# Questions and answers on a binder for a DUF3127 domain-containing protein

The target is a DUF3127 domain-containing protein from Bacteroidota.

Target sequence: MSYELTGKLLEKFDTIQRSETFKVREFVVEKSDDINGKTITNYIKFQCVQDRTNIVDRVNKGDEIKVYFNIKGTKWDKDGRTSYFSNLDAWRIEQILQAGKEASSDDDHLEPLDTFTSSSQDAIDDLPF

Starting binder sequence: SNKYKGKNTFVAVDIFLLPSKDPDKVTVLGRNTLYVMDEPGMDVTEPGKAGDIPKSELEKGVEELVKESVKDFLKKLGVDPKDVPIYAYYVPQ

In silico complex, binder last:
Amino acid sequence: MSYELTGKLLEKFDTIQRSETFKVREFVVEKSDDINGKTITNYIKFQCVQDRTNIVDRVNKGDEIKVYFNIKGTKWDKDGRTSYFSNLDAWRIEQILQAGKEASSDDDHLEPLDTFTSSSQDAIDDLPF
Amino acid sequence: SNKYKGKNTFVAVDIFLLPSKDPDKVTVLGRNTLYVMDEPGMDVTEPGKAGDIPKSELEKGVEELVKESVKDFLKKLGVDPKDVPIYAYYVPQ
């Protein structure tokens, strides 16, 4: 089942190689809603894998975007313990162009980069025990 | 009939490591996803196998658990393992 969410691209992390053959990329959307005159803001982290990591290349921090995603939700029951794991797996991003923004932009410069720390390490190097 | 035939697919296995009641072991949980790259609405995720694995043999035990789990997963989907690349990785805690 697929879902959609609209918000502002807040963070755009580097693609991380989880192994020689598998890569993952994360990004964060800021979703602000007005409720009874007050702004309520949520921060939603998405991931995308392999060639889907390219969907983030065409959008920039601060853009209003629409994210298409699947929900991965897993429940584990083992030895009287229950654990839940949830992720939002993005597969498409659309930029929402605003007339004022498009009209005022005179970007000759390309992609200044948005570099964040890739995670400090990763994934596969060592087991946590 | 195999609805995935001819599609660009792969399996990714998310591996979660949790403390075990036995201090010499780790509880390992897997999560299997079939990604359908050309039709993302067809992606399928379900729990994989879980087990307590001795720390001294963790890498080997995880590999075996993943192989069995993915085999069962693909069988349920009617997918031939030869047709699908499989990637596994530890989810950071």

All structures and effects below are calculated from models of the interface; none has been measured in an experiment.

1. Step 1 takes the starting design as the baseline and changes one residue in the binder's first strand. How would you characterise the impact of p.Phe10Met on the bound state?

Result: The bound state is predicted to be destabilised, and the baseline stays as it is. Phe10 packs against the target's Phe22, Val49 and Gln50. Met10 keeps Phe22 and Gln50 but loses Val49. The pose also shifts, and the binder's Met37 no longer packs on the target's Asp51. Methionine is nonpolar too, but it has no aromatic ring, which probably makes it a poorer partner for this surface.

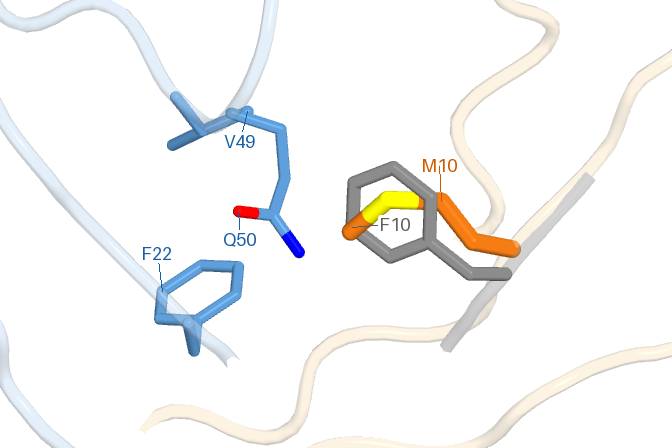
Close-up of p.Phe10Met with the target's Phe22, Val49 and Gln50; the old side chain is gray, the new one orange and the target's residues blue. Only one of the repeated predictions is pictured each time, with dashes for its possible hydrogen bonds; some don't hold up in repeat predictions, and the text doesn't count them.

2. Step 2 makes three substitutions in the same baseline: one in strand 2, one in the loop that follows it and one in strand 4. Is the interaction with the target likely to be reinforced by p.Tyr35Asp, p.Met37Asp and p.Tyr87Val together?

Result: No, the model expects it to be strongly undermined, and the baseline is kept. Before the change, Tyr35 packs on the target's Val49 and Asp89 and hydrogen-bonds to Lys72 and Asp89. Met37 packs on Asp51 and Arg52, and Tyr87 on Thr21 and Phe22. Afterwards the model finds no placement it can trust, so there are no new contacts to read. Two added negative charges near the target's Asp51 and Asp89 are a plausible cause, but the three substitutions cannot be separated.

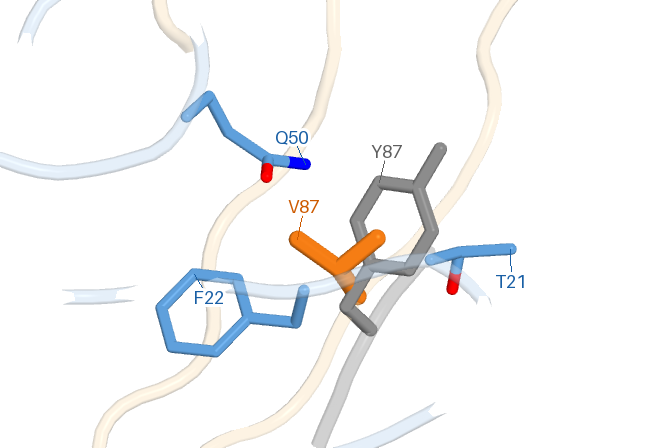
Close-up of p.Tyr87Val with the target's Thr21, Phe22 and Gln50.

3. Step 3 returns to the baseline and changes strands 1, 2 and 4 at once. Would p.Ala12Ile, p.Arg31Ile and p.Tyr87Asn help or hurt the interaction with the target?

Result: Hurt, according to the prediction; the baseline stands. Ile12 still packs on the target's Phe22, as Ala12 does. Asn87 keeps Tyr87's packing on Thr21 and Phe22 and adds a hydrogen bond to Thr21. Position 31 changes most. Arg31 lies along Lys72 despite the like charge, and hydrogen-bonds to Asn87 and to the backbone of Phe85, whereas Ile31 only packs on Thr74 and Phe85. Isoleucine's side chain cannot hydrogen-bond, which may be part of the loss. The pose shifts as well: the binder's Thr33 gains a hydrogen bond to Lys72, while Phe10 loses its packing on Phe22. No single substitution can be blamed.

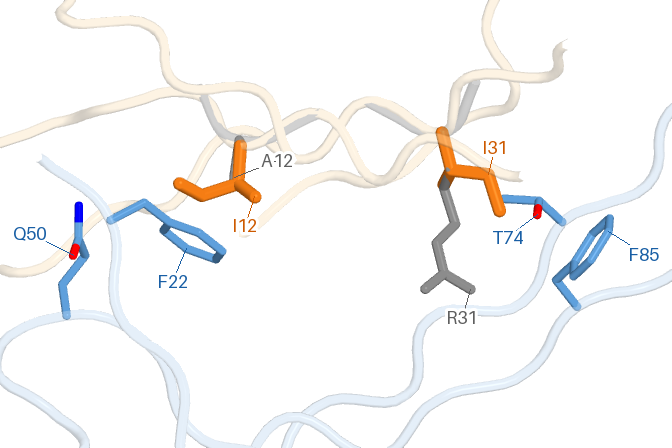
Close-up of p.Arg31Ile and p.Ala12Ile, with the old binder laid onto the new pose and the target's Phe22, Gln50, Thr74 and Phe85.

4. Step 4 tests position 12 in strand 1 by itself, still on the starting design. Does p.Ala12Asn leave the binding affinity of the binder intact?

Result: No, affinity is predicted to drop, and the baseline does not change. Ala12 is a small nonpolar residue resting on the target's Phe22. With Asn12 the model no longer settles on a reliable pose, so its new contacts cannot be described. A polar amide is probably a poor match for the aromatic Phe22.

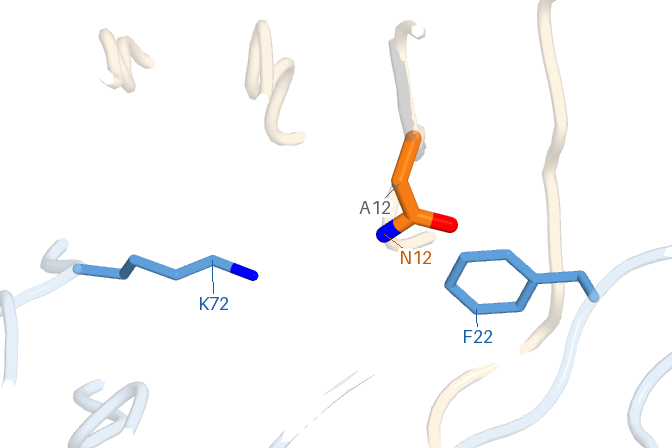
Close-up of p.Ala12Asn with the target's Phe22 and Lys72.

5. Step 5 moves to the loop after strand 2, again on the starting design. Is p.Pro40Glu expected to be affinity-enhancing or affinity-reducing?

Result: Expected to be enhancing, so the design with Glu40 becomes the baseline. The contacts do not explain why. Pro40 packs on the target's Arg52 and Trp91, and its backbone hydrogen-bonds to Asn70. Glu40 keeps only the packing on Trp91. The pose shifts, and the benefit may lie in that wider adjustment.

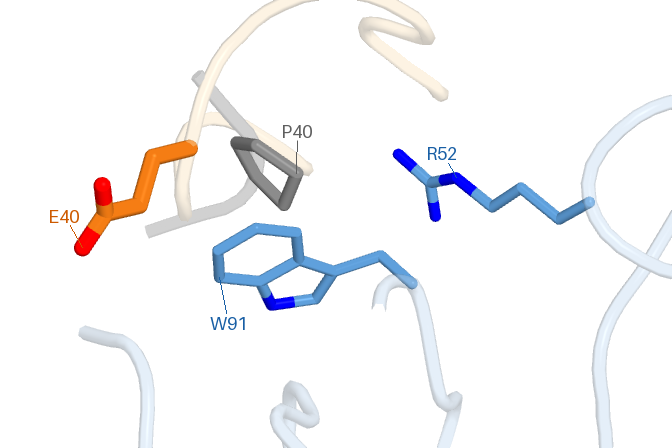
Close-up of p.Pro40Glu with the target's Arg52 and Trp91.

6. Step 6 builds on the Glu40 design, with substitutions in strand 2, the following loop and strand 3. So, p.Gly30Leu, p.Glu40Pro and p.Gly51Lys: good idea or bad idea for binding?

Result: Good idea; predicted affinity rises, and all three are carried forward. Pro40 returns, and with it the packing on the target's Arg52 and Trp91 and the backbone hydrogen bond to Asn70. At position 30, glycine's backbone hydrogen bond to Trp76 gives way to a slight touch from leucine. Position 51 only brushes the target's Lys78 both before and after. Since Glu40 had outranked Pro40 in the starting design, the restored proline contacts are not an obvious full explanation. The gain belongs to the set.

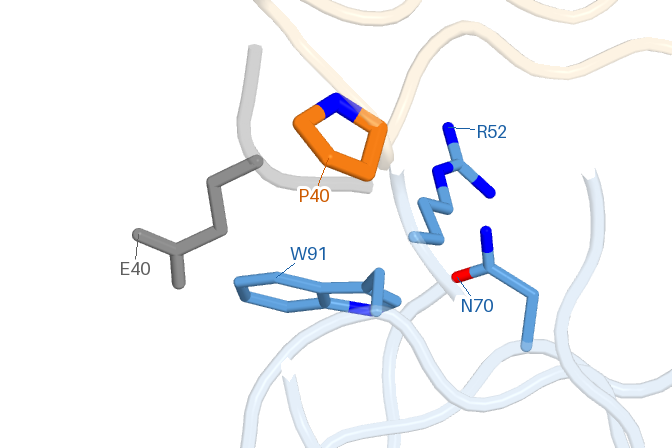
Close-up of p.Glu40Pro with the target's Arg52, Asn70 and Trp91.

7. Step 7 changes a residue in the binder's first helix; the baseline now carries Leu30, Pro40 and Lys51. How would you characterise the impact of p.Glu59Asp on the bound state?

Result: The bound state is predicted to be destabilised, and the baseline is retained. Neither Glu59 nor Asp59 makes a lasting contact with the target, and the charge is the same. The one change seen elsewhere is a gain: the binder's Lys21 now packs on the target's Asp79. The contacts therefore leave this result unexplained.

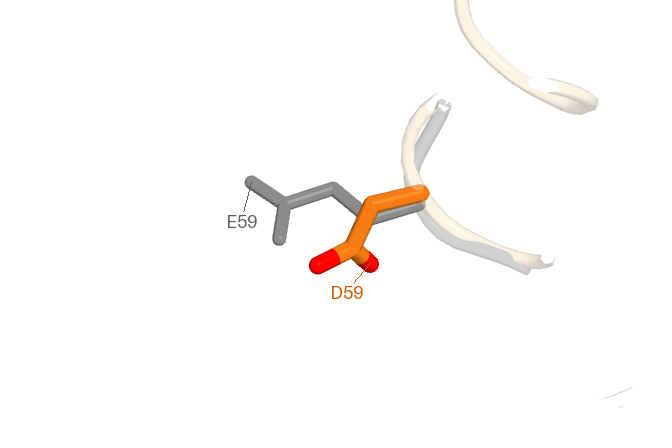
Close-up of p.Glu59Asp, with the old binder laid onto the new pose; no target residue is close enough to be drawn.

8. Step 8 goes back to strand 2 with one substitution in the same baseline. Is the interaction with the target likely to be reinforced by p.Tyr35Glu?

Result: No, it is likely to be severely undermined, by the model's estimate, and the baseline holds. Tyr35 packs on the target's Val49 and Asp89 and hydrogen-bonds to Lys72 and Asp89. With Glu35 there is no pose the model is sure of. Glutamate gives up the aromatic ring and brings a negative charge towards Asp89, which probably repels it.

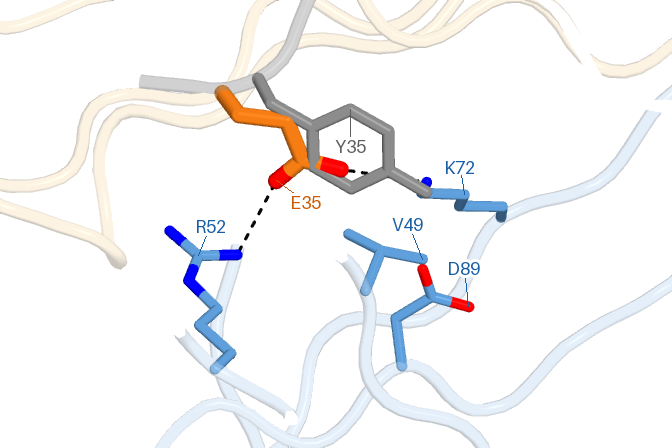
Close-up of p.Tyr35Glu with the target's Val49, Arg52, Lys72 and Asp89.

9. Step 9 combines a loop residue with one in strand 3 and one in strand 4, on the unchanged baseline. Would p.Pro40Ala, p.Asp52Leu and p.Tyr89Lys help or hurt the interaction with the target?

Result: Hurt, and by a large predicted margin; the baseline remains. Ala40 keeps the backbone hydrogen bond to the target's Asn70 and the packing on Trp91, but not the packing on Arg52. Asp52 forms a salt bridge with Lys78, though it also sits near the like-charged Asp79; Leu52 barely reaches Lys78. Lys89 keeps Tyr89's contact with Phe22, swaps Arg18 for Val24, and leaves the binder's Pro92 without its packing on Arg18. Losing the charge pair with Lys78 is a likely contributor, but the substitutions arrive together.

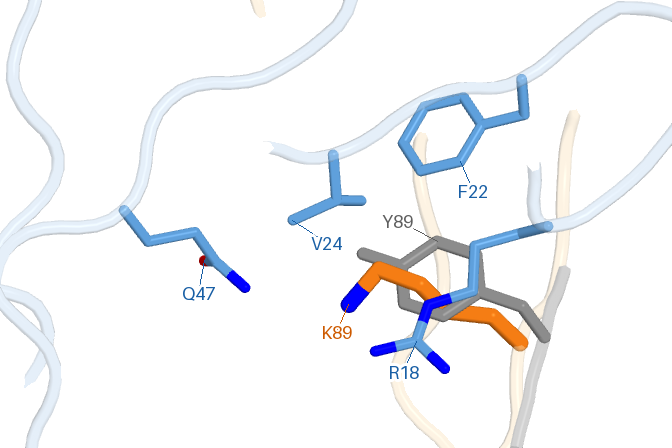
Close-up of p.Tyr89Lys with the target's Arg18, Phe22, Val24 and Gln47.

10. Step 10 also changes three residues in that baseline, in strand 2, the nearby loop and strand 4. Do p.Arg31Glu, p.Asp43Glu and p.Tyr89Phe leave the binding affinity of the binder intact?

Result: No, affinity is predicted to drop sharply, and the baseline is not replaced. Locally the contacts look respectable. Glu31 gains a salt bridge with the target's Lys72 and hydrogen bonds to Thr74, though it gives up Arg31's hydrogen bond to Asn87. Glu43 keeps the salt bridge with Arg52 and the hydrogen bond to Asn70, and Phe89 still packs on Arg18 and Phe22. The pose shifts, however, costing the binder's Pro19 a backbone hydrogen bond to Arg81 and Pro40 its packing on Arg52. These losses seem too modest to account for so large a fall.

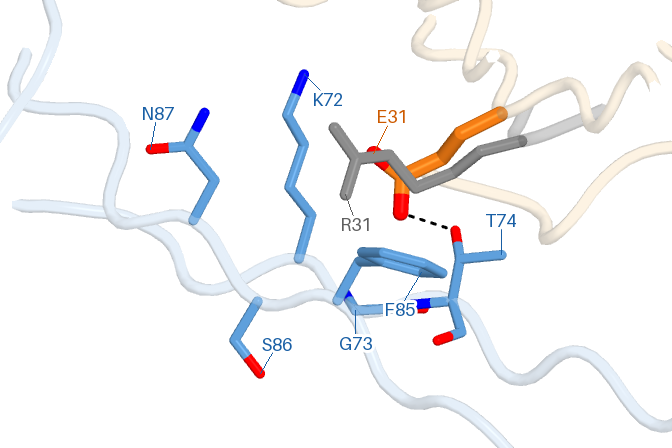
Close-up of p.Arg31Glu with the target's Lys72, Gly73, Thr74, Phe85, Ser86 and Asn87.

11. Step 11 puts two substitutions in strand 1 and one in strand 4, on the same baseline. Are p.Asp14Phe, p.Leu18Met and p.Tyr87Glu expected to be affinity-enhancing or affinity-reducing?

Result: Expected to be strongly reducing, so the baseline carries on. Asp14 holds a salt bridge with the target's Lys72, while Phe14 merely grazes Gln47. Met18 packs on Phe85, where Leu18 had only light contact with Arg81 and Ser83. Glu87 retains the packing on Thr21 and Phe22 and adds a hydrogen bond to Thr21. Elsewhere, Arg31 moves away from Lys72 and Pro92 loses Arg18. The missing negative charge opposite Lys72 is the likeliest weakness, although the trio cannot be untangled.

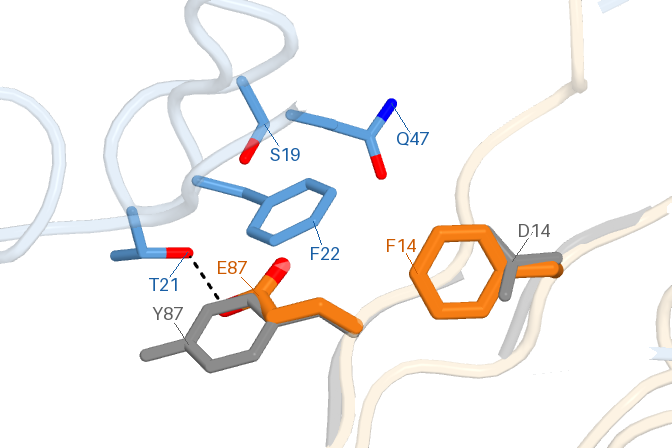
Close-up of p.Tyr87Glu and p.Asp14Phe, with the old binder laid onto the new pose and the target's Ser19, Thr21, Phe22 and Gln47.

12. Step 12 changes a single strand 3 residue that faces the target's Trp76. So, p.Ala50Gln: good idea or bad idea for binding?

Result: Bad idea; predicted binding falls a long way, and the baseline survives. Yet the contacts increase. Ala50 packs on Trp76, and Gln50 does so too while adding a hydrogen bond. As the pose shifts, the binder's Leu18 and Thr27 also come to pack on Trp76, and Arg31 hydrogen-bonds to the backbone of Phe85. The contacts do not explain the fall; one possibility is that the larger side chain fits poorly where alanine sat.

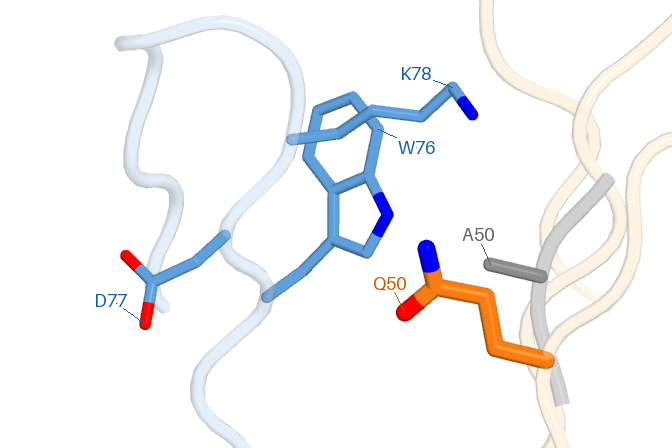
Close-up of p.Ala50Gln with the target's Trp76, Asp77 and Lys78.

13. Step 13 revisits position 14 in strand 1, with one acid replacing another. How would you characterise the impact of p.Asp14Glu on the bound state?

Result: The bound state is predicted to be stabilised, and Glu14 joins the baseline. The salt bridge with the target's Lys72 is kept. Around it, the binder's Arg31 gains hydrogen bonds to Thr74 and to the backbone of Phe85, and Tyr89 adds packing on Val24. Glutamate carries the same charge on a longer side chain, which may let the neighbouring residues settle better.

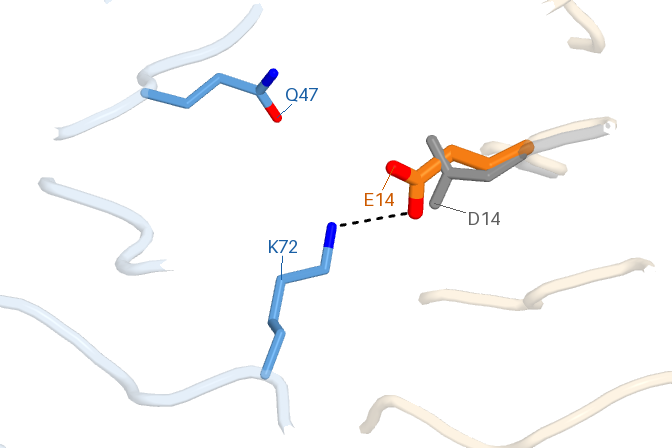
Close-up of p.Asp14Glu with the target's Gln47 and Lys72.

14. Step 14 starts from the Glu14 design and alters strand 2 and two loop residues. Is the interaction with the target likely to be reinforced by p.Val36Asp, p.Pro81Glu and p.Pro92Asn?

Result: No, the prediction is that it is undermined, and the baseline with Glu14 stays. Asp36 keeps the backbone hydrogen bond to the target's Arg52, and position 81 has no lasting contact either way. Pro92 packs on Arg18, but Asn92 hardly meets it. Pro40 also loses its packing on Arg52, and Asp52 its salt bridge with Lys78. That lost charge pair probably matters, though which substitution causes it is unclear.

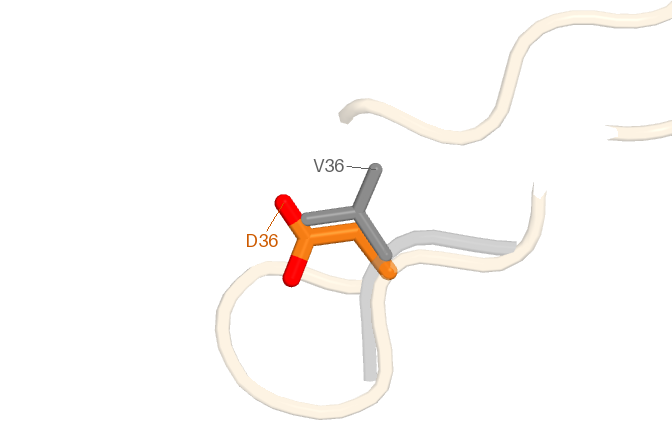
Close-up of p.Val36Asp, with the old binder laid onto the new pose; no target residue is close enough to be drawn.

15. Step 15 places an uncharged polar residue at position 35 in strand 2 of the baseline. Would p.Tyr35Gln help or hurt the interaction with the target?

Result: Hurt, badly, in the model's view; the baseline is unchanged. Tyr35 packs on the target's Val49 and hydrogen-bonds to Lys72 and Asp89. Gln35 makes only faint contact with Val49, Arg52 and Asp89, and the binder's Asp52 loses its salt bridge with Lys78. Glutamine is polar but has no aromatic ring, so it probably cannot replace tyrosine's packing.

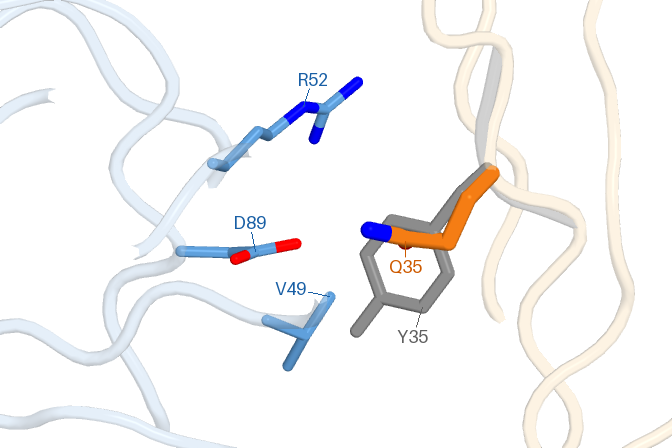
Close-up of p.Tyr35Gln, with the old binder laid onto the new pose and the target's Val49, Arg52 and Asp89.

16. Step 16 trims the leucine at position 30 in strand 2. Does p.Leu30Ala leave the binding affinity of the binder intact?

Result: No, affinity is predicted to drop steeply, and Leu30 stays in the baseline. In the current design, Leu30 makes a backbone hydrogen bond to the target's Trp76; Ala30 only skims that residue. The neighbouring Leu29 gains packing on Phe85, which does not compensate. The smaller nonpolar side chain may simply fill less space here.

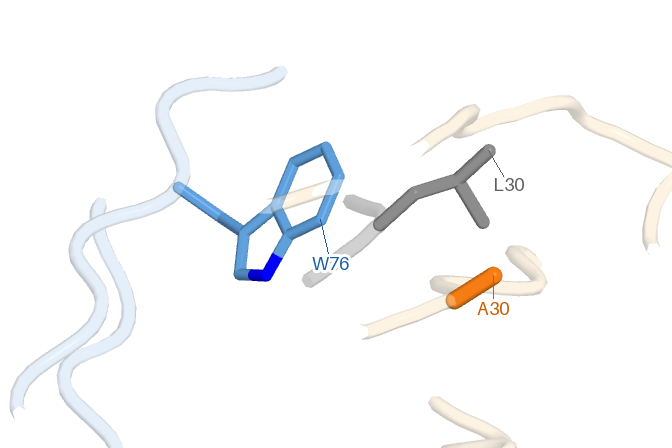
Close-up of p.Leu30Ala with the target's Trp76.

17. Step 17 changes strand 2, the next loop and strand 3 together, on the same baseline. Are p.Tyr35Asn, p.Pro40Met and p.Gly48Val expected to be affinity-enhancing or affinity-reducing?

Result: Expected to be heavily reducing, and the baseline is kept. Tyr35 contributes its packing on the target's Val49 and its hydrogen bonds to Lys72 and Asp89. Pro40 packs on Arg52 and Trp91 and makes a backbone hydrogen bond to Asn70, while Gly48 touches Trp76 only lightly. After the change the model has no dependable pose. Losing the aromatic ring at position 35 is a reasonable suspect, but the effects remain entangled.

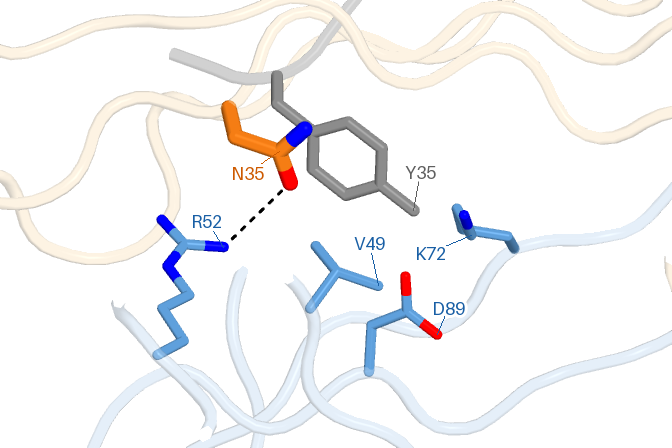
Close-up of p.Tyr35Asn with the target's Val49, Arg52, Lys72 and Asp89.

18. Step 18 swaps one aromatic residue for another at position 35. So, p.Tyr35Trp: good idea or bad idea for binding?

Result: Bad idea; binding is predicted to drop by a wide margin, and the baseline stands. Trp35 packs on the target's Val49 and Asp89, but Tyr35's hydrogen bonds to Lys72 and Asp89 are gone. Elsewhere, the binder's Asp43 is no longer close to the like-charged Asp89, and Tyr89 loses its packing on Val24. Tryptophan is aromatic but bulkier and lacks the hydroxyl group, so the ring alone is probably not enough.

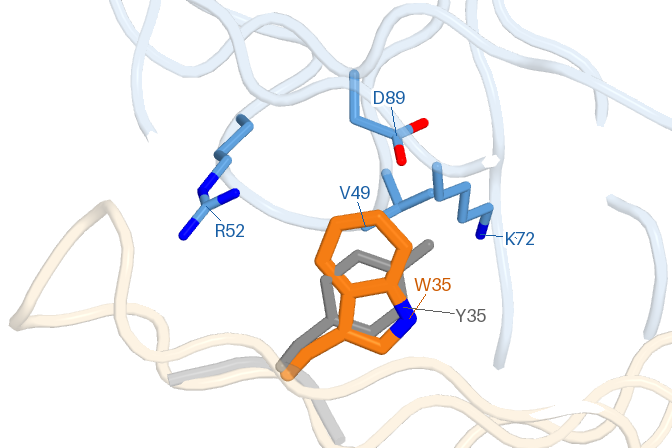
Close-up of p.Tyr35Trp with the target's Val49, Arg52, Lys72 and Asp89.

The best design overall is the baseline set in step 13. It differs from the start by p.Asp14Glu, p.Gly30Leu and p.Gly51Lys, and is predicted to be far better than the starting design.

Final binder sequence: SNKYKGKNTFVAVEIFLLPSKDPDKVTVLLRNTLYVMDEPGMDVTEPGKAKDIPKSELEKGVEELVKESVKDFLKKLGVDPKDVPIYAYYVPQ

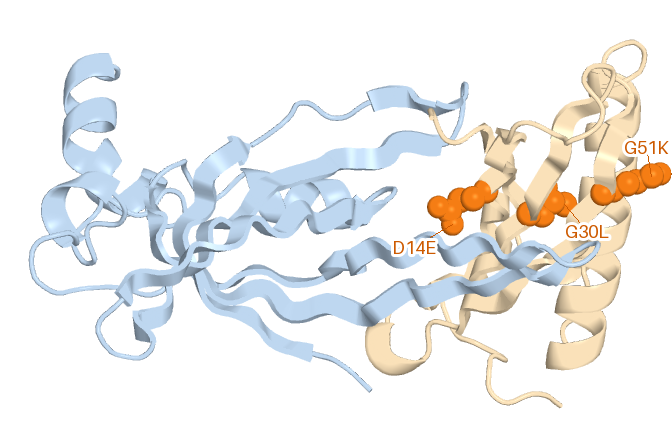
The whole final complex, with the target pale blue, the binder pale orange and the side chains that differ from the start shown as orange spheres.

## What this target wants from a binder

The predictions most clearly favor tyrosine at binder position 35, where an aromatic ring packs on the target's Val49 and hydrogen bonds reach Lys72 and Asp89. Glutamate, glutamine and tryptophan each fail badly there alone, so neither polarity nor a ring suffices by itself. Aspartate and asparagine appear only in losing groups.

Around the target's Phe22, they favor phenylalanine at position 10 over methionine, and small, nonpolar alanine at 12 over asparagine. Tyrosines at 87 and 89 pack on the same residue, but their replacements were only tried in groups, so their individual worth is uncertain.

The target's positive residues call for acids. Position 14 should face Lys72 with a negative charge, and glutamate is preferred to aspartate. Asp43 pairs with Arg52 and Asp52 with Lys78; both seem worth keeping, though neither was tested alone. Arg31 reaches Thr74, Asn87 and the backbone of Phe85, and the groups that replaced it lost, even when glutamate there paired with Lys72.

Near Trp76, the predictions favor leucine over alanine at 30 and alanine over glutamine at 50. Lysine at 51 came in with a winning group, so its own share is unknown. Position 40 is less settled: glutamate beat proline in the starting design, yet proline returned in a better set.

What to avoid, then, is extra negative charge near Asp89, polar residues against Phe22, and trust in contact gains alone: step 12 adds contacts and still falls far behind.